Side-chain swaps in a minibinder against a tail fiber assembly protein

Our target is a tail fiber assembly protein: MTKVYGEFSLYTPTKTDENAAFLESGAVFLKDKDGEDWYDIVKELTKLKEGTKFLLLSSGDVVLCVSSDPSAYFPDQMKVAVVDEVPDGIESRLGAVQFISGEFKAYNKEAIAQAEVLLDSEMSWATNQILALEDLISRGPTLDSQKAYLEKLKTYRIDLLAIDPEDAPNIKWPERPAKSKRIL

Our starting design is a 63-residue minibinder: MIDADNMTLEEASEALRIAKEAYLELRAKKNKSDDIEDYMQYLREYMAELHWAMFDKVIEQQQ

Predicted complex (target, then binder):
Amino acid sequence: MTKVYGEFSLYTPTKTDENAAFLESGAVFLKDKDGEDWYDIVKELTKLKEGTKFLLLSSGDVVLCVSSDPSAYFPDQMKVAVVDEVPDGIESRLGAVQFISGEFKAYNKEAIAQAEVLLDSEMSWATNQILALEDLISRGPTLDSQKAYLEKLKTYRIDLLAIDPEDAPNIKWPERPAKSKRIL
Amino acid sequence: MIDADNMTLEEASEALRIAKEAYLELRAKKNKSDDIEDYMQYLREYMAELHWAMFDKVIEQQQ
């Protein structure tokens, strides 16, 4: 059986009579996207058969840890996969493999690094264009074409913020906006 | 580092607060060296240990 939990994030549970003393002691909690608490999940995971392995995965599915004891994990901004077995020698390959759709795959680190460089370059380009155009607009009368282009640049930069380089090479890059044709 | 089972609830609570502050400060960094990533992993494991020790201690006090 293969199941992946997470991605998890920090949260504060709703206070109840049952958890009040624990919350007041400053306990720290994590929930997945469906609202399920990590430590409740752990209690169920410890009921699984002997031999079960638990993978700690980055948000990009890179295998960071392998353990038989999920209670030792604190998977903030991470996922946890339940597997019946792992490849021989997995411990020497932590950080070098991904676990995707039930399969271990070599981690394409070079494509991710290239995507990171491109993303940084495009963010810088967009930011510089926005700053320059905002400066021009602030100094005098503004053309509608300048405002329209500025809005396209801001949309482009927002679209870039949605890109996760860990998805490389399967990234759909937005296109730089074209400058508006000047209208007299 | 002291085994968390030997801490009082108050000690574990304070240790957790300190560990969480350190963890969040490191997490906010954009570029993390291998040393920082290793320490963040240590802190995550430590916070998990403290969580379970605190859970056990709270349950004992309610009996």

Every structure and outcome here is a computed prediction, untested by experiment.

Two binder helices meet the site. Helix 1 runs along two target loops, placing S13, L16 and K20 by the target's S25 to V28 stretch, and Y23 and R27 by its D76. On helix 2, R44 and M47 touch the target's F74, while H51, W52 and F55 meet a largely aromatic surface that includes its F22, F29 and Y39. Each round modifies the best design so far, the incumbent, and is judged against it. Swaps carry forward only if they improve on it.

We begin with L9H+M54D, and the predicted verdict on binding is much worse. The binder's M54 rests against the target's S25 and A27, whereas aspartate only grazes F22. Position 9 stays peripheral. The binder also shifts, losing the hydrogen bonds from its S13 and H51 to the target's backbone. A charge beside nonpolar surface may be the trouble, though the swaps aren't tested separately.

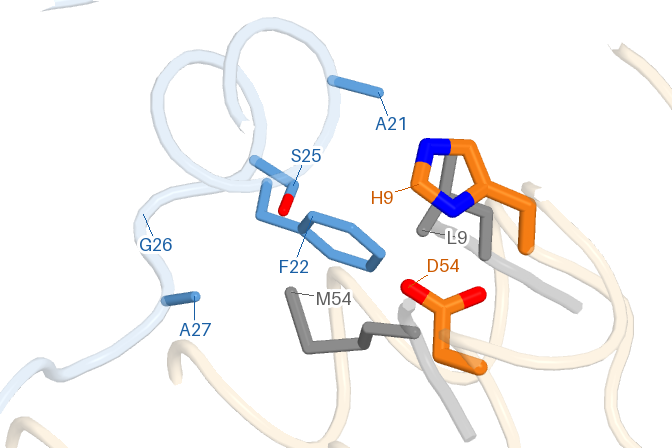
L9H+M54D near the target's A21, F22, S25 and A27, with old side chains gray, new ones orange and target residues blue. Here and below, any dashes link polar atoms that lie close in one sampled model; the text counts only contacts that most of the models share.

The L16K variant is predicted to be a far worse binder than the incumbent. Leucine, on helix 1, covers the target's A27 and V28, and with lysine no reliable bound arrangement emerges. Plausibly this small nonpolar patch cannot accommodate a long, charged side chain.

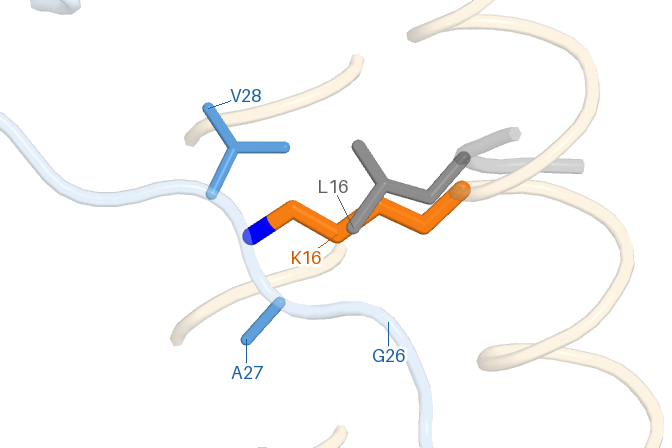
L16K beside the target's G26, A27 and V28.

For S13N+R27E, the calculations indicate that complex formation is strongly disfavored. In the incumbent, S13 hydrogen-bonds to the backbone of the target's S25, and R27 forms a salt bridge with its D76. The variant cannot be placed with confidence. Glutamate facing aspartate suggests repulsion, but the larger residue at 13 may contribute too.

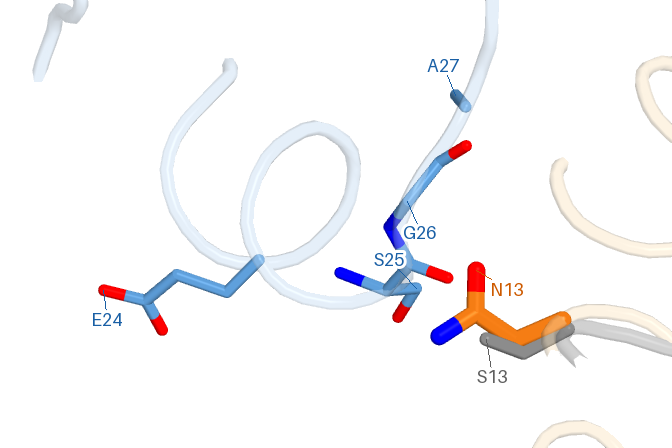
S13N, laid onto the earlier design's pose, with the target's E24 through A27.

What L9Y is expected to do to binding is weaken it. Leucine hardly reaches the target's S25, while tyrosine hydrogen-bonds to that serine and to the backbone of A21. Elsewhere some contacts form, but the binder's L16 slips off the target's V28, and H51 loses its bond to that residue's backbone. New bonds at the edge seem to come at the center's expense.

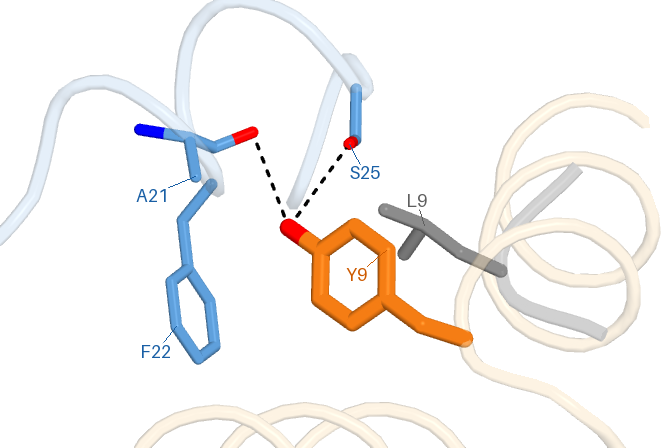
L9Y with the target's A21, F22 and S25.

L16I likely makes the modelled binder neither tighter nor looser. Isoleucine keeps the contact with the target's V28 and gives up A27, while the binder's M54 picks up the target's G26. A similarly sized nonpolar residue appears acceptable, but with no gain, leucine stays.

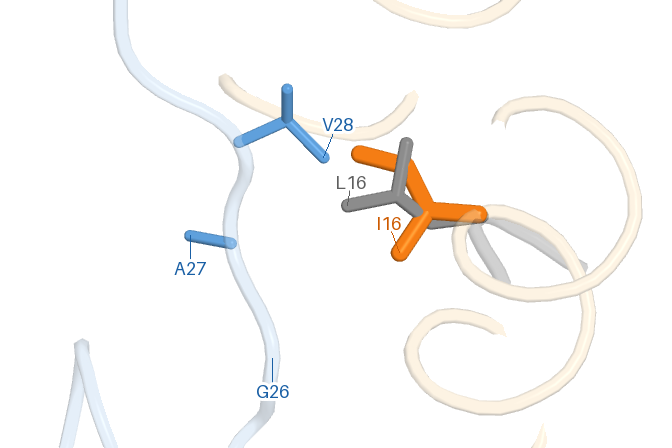
L16I next to the target's G26, A27 and V28.

If R27Y were made, we would expect binding to be severely compromised. Arginine pairs with the target's D76 and lies against Q77, and the tyrosine variant has no dependable placement. Tyrosine offers bulk and a hydroxyl but no positive charge, which suggests that the salt bridge matters.

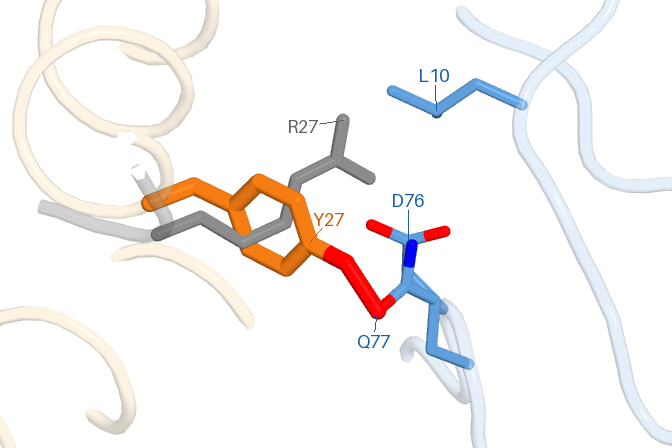
R27Y among the target's L10, D76 and Q77.

For Y23F, the computed verdict is worsened binding. The ring still leans on the target's D76, but without the hydroxyl it cannot hydrogen-bond to it. No other contact changes, so that bond is the likely reason to prefer tyrosine.

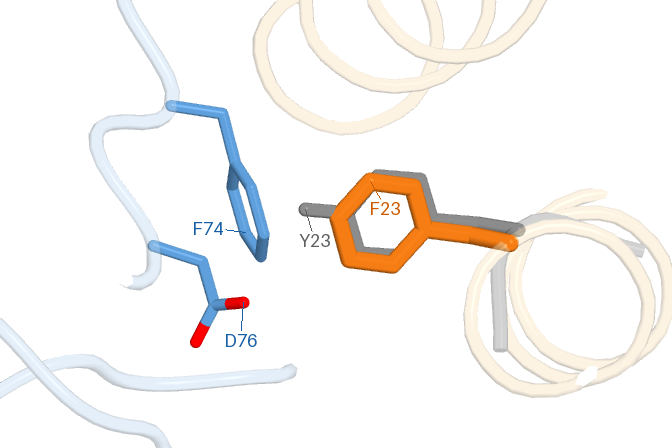
Y23F beside the target's F74 and D76.

The M47Y variant comes out as a much poorer predicted binder than the incumbent. Tyrosine keeps methionine's contact with the target's F74 and adds a hydrogen bond to the backbone of V28. However, the binder shifts, its H51 loses its own bond to that backbone, and its L16 leaves V28. The rigid ring may displace neighbors that flexible methionine leaves in place.

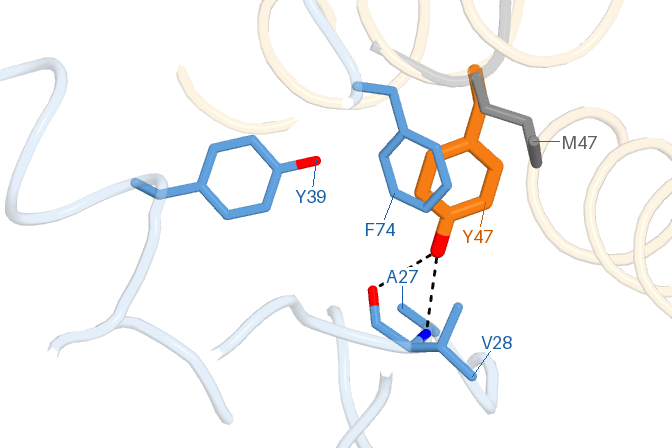
M47Y with the target's A27, V28, Y39 and F74.

Our calculations indicate that S13Y strongly disfavors the complex. Serine's hydrogen bond to the backbone of the target's S25 gives way to simple packing. On helix 2, H51 loses its bond to the target's V28, and M54 loses touch with the target's A27. Position 13 probably sits too close to this loop for a large ring.

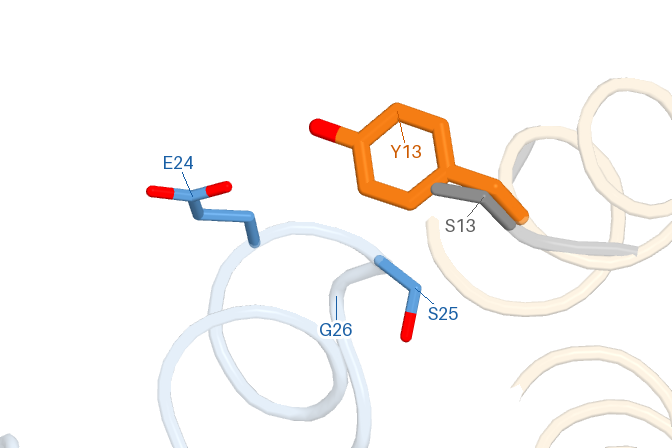
S13Y near the target's E24, S25 and G26.

The predicted effect of M47E is to weaken binding greatly. Methionine lies against the target's F74, and with glutamate the binder finds no trustworthy position. The two side chains have similar reach, so the likely cost is stripping water from a carboxylate to set it against a nonpolar ring.

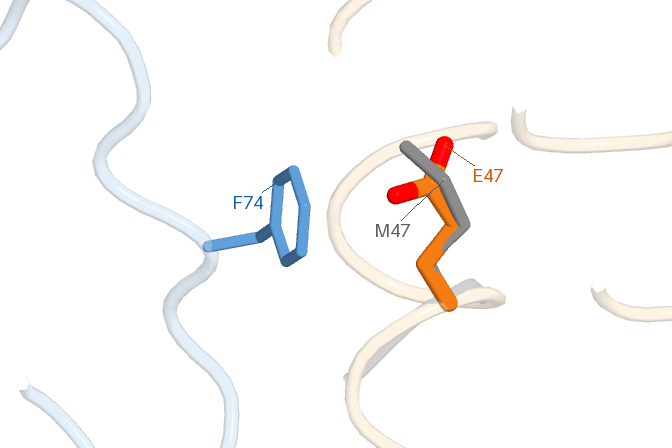
M47E, laid onto the earlier design's pose, with the target's F74.

R44N likely makes the binder tighter, by our predictions. On helix 2, arginine touches the target's F74 and M78, while asparagine keeps only F74. The contacts don't explain the gain, though a shorter side chain may have less freedom to lose on binding. R44N joins the incumbent.

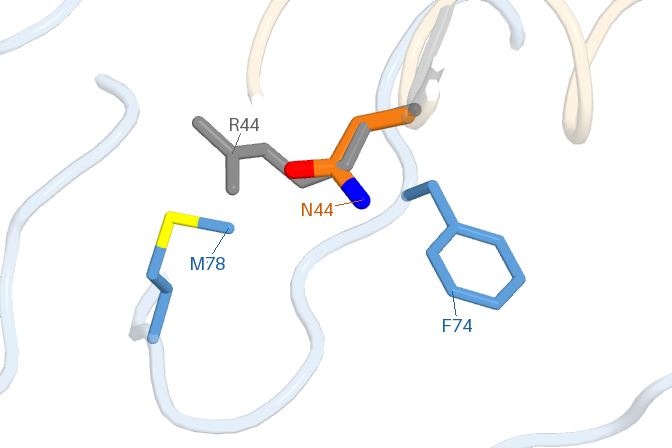
R44N beside the target's F74 and M78.

If R27H+F55I were added, predicted binding would suffer badly. The incumbent's R27 pairs with the target's D76 and its F55 rests on the target's F22, but the variant's placement is too uncertain to read. Histidine is shorter than arginine and mostly neutral, so a lost salt bridge would fit the earlier swaps at 27. Removing the ring at 55 may add to the cost.

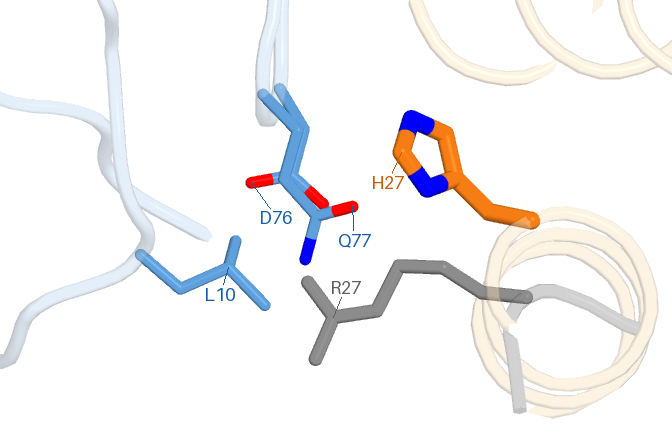
R27H with the target's L10, D76 and Q77.

With Y23N+H51L, the modelled verdict is much weaker binding. Asparagine at 23 loses the target's D76 and finds no stable partner. Leucine at 51 touches the target's A27, V28 and F74 in place of F22, F29 and Y39, and cannot make histidine's bond to the V28 backbone. Each swap removes a hydrogen bond, and a new salt bridge from the binder's E37 to the target's K109 evidently doesn't compensate.

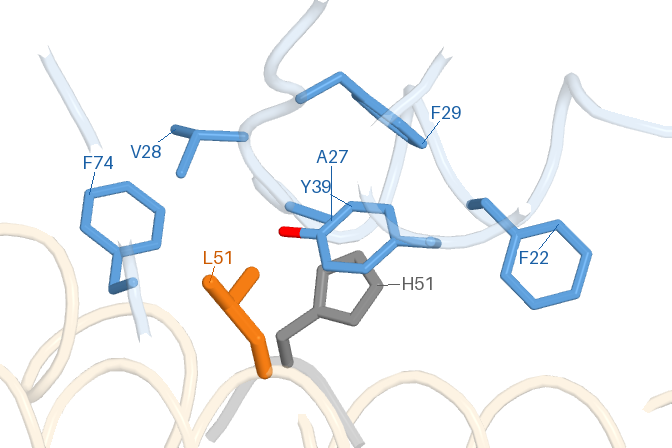
H51L among the target's F22, V28, F29, Y39 and F74.

The H51N+M54I variant is predicted to be a better binder than the incumbent. Asparagine preserves the hydrogen bond to the target's V28 backbone and adds another to Y39. Isoleucine only brushes the target's S25 and A27, but the binder's F55 now reaches A27 and F29, and its N44 bonds to the backbone of the target's F74. A compact polar residue may suit position 51 better, although this round cannot divide the credit. Both swaps carry forward.

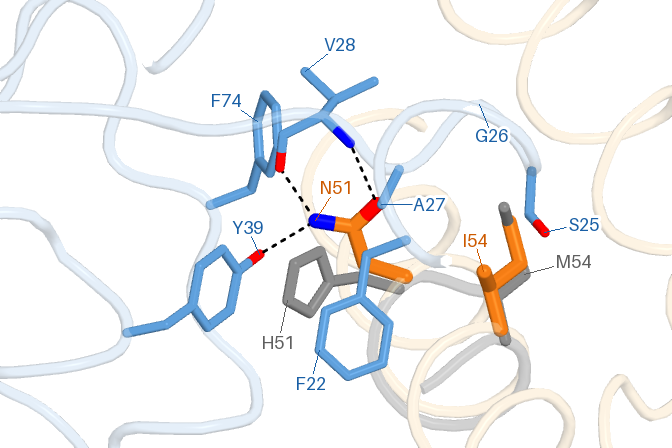
H51N+M54I with the target's S25, A27, V28 and Y39.

For M47V+N51V, our calculations point to a far less favorable complex. Valine at 47 still touches the target's F74. Valine at 51 rests on the target's Y39, but its side chain cannot hydrogen-bond to either Y39 or V28, and the binder's L16 comes off V28 too. The lost polar bonds are a plausible cause, though shortening position 47 may also matter.

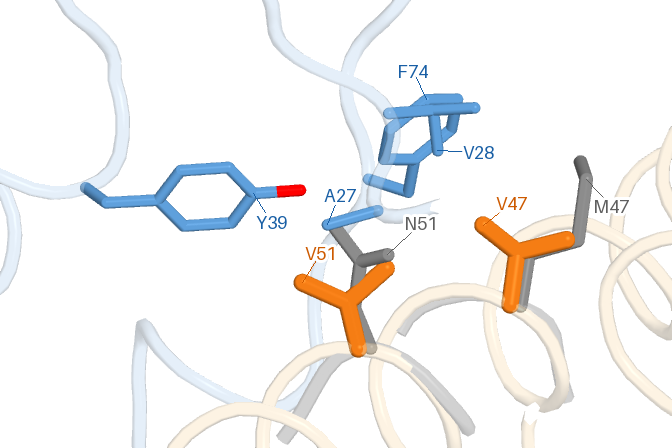
M47V+N51V near the target's A27, V28, Y39 and F74.

What Y23K+I54M does to predicted binding is weaken it. Lysine trades tyrosine's hydrogen bond for a salt bridge with the target's D76, and methionine settles against its S25 and G26. Meanwhile the binder's N44 loses its bond to the target's F74 backbone, and A48 leaves the target's A72. Either swap could be responsible, but notice that an added salt bridge doesn't guarantee a gain.

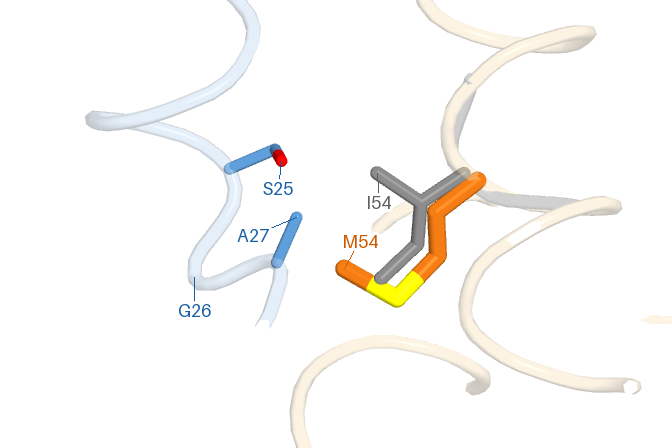
I54M beside the target's S25, G26 and A27.

L16N+E45W likely leaves the modelled binder about as tight as the incumbent. Asparagine replaces leucine's packing against the target's A27 and V28 with a hydrogen bond to the G26 backbone. At 45, glutamate scarcely reaches the target's A72, and tryptophan makes no lasting contact. Position 16 apparently tolerates a neutral polar residue that finds a partner. Neither swap is kept.

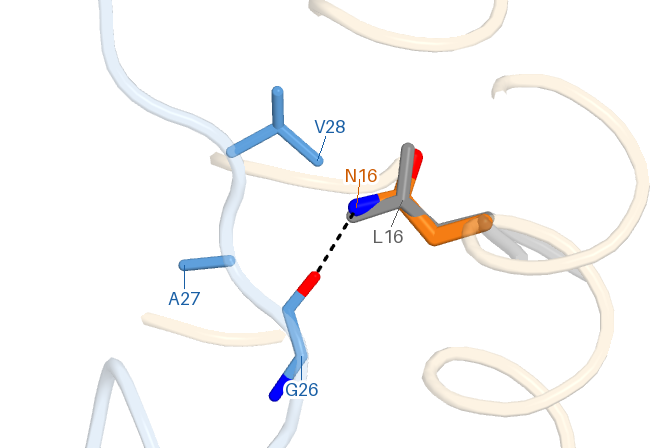
L16N with the target's G26, A27 and V28.

If N51A were made, we would expect binding to fall sharply. Alanine still touches the target's Y39, but loses the packing against V28 and the hydrogen bonds to both residues. As a lone swap, it gives more direct evidence that position 51 needs polar bonding and that being small is not enough.

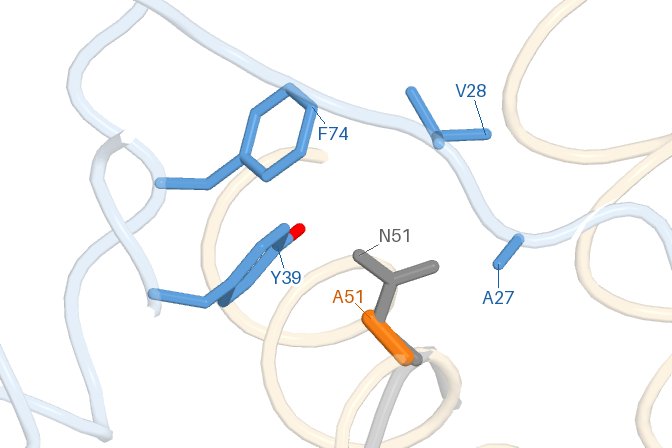
N51A among the target's A27, V28, Y39 and F74.

The best design of the series carries R44N+H51N+M54I and is predicted to bind far better than the start, with a confidently modelled interface. Here is its sequence: MIDADNMTLEEASEALRIAKEAYLELRAKKNKSDDIEDYMQYLNEYMAELNWAIFDKVIEQQQ

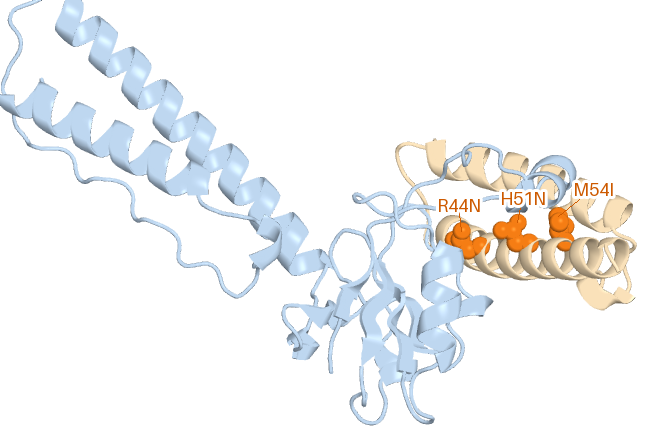
The whole final complex, with the target pale blue, the binder pale orange and side chains that differ from the start as orange spheres.

So what does this target want? At the center, the predictions favor a side chain at binder position 51 that hydrogen-bonds to the target's V28 backbone, with asparagine also bonding to Y39. Around it on helix 2, they favor asparagine over arginine at 44 and flexible, nonpolar methionine at 47, both against the target's F74. The binder's W52 covers the target's Y39, V42 and S71, while its F55, V58 and I59 gather around the target's F22, though none of these is tested alone. Isoleucine at 54 is favored only as part of a pair.

On helix 1, the predictions favor a small serine at 13 against the target's S25 backbone, and tyrosine at 23 with arginine at 27 to hold the target's D76. Position 16 is more forgiving among the neutral residues tried. They argue against lysine at 16, acidic residues at 47 and possibly 54, tyrosine at 9, 13 or 47, and losing the positive charge at 27. Above all, they disfavor new contacts that cost position 51 its bond to the target's backbone.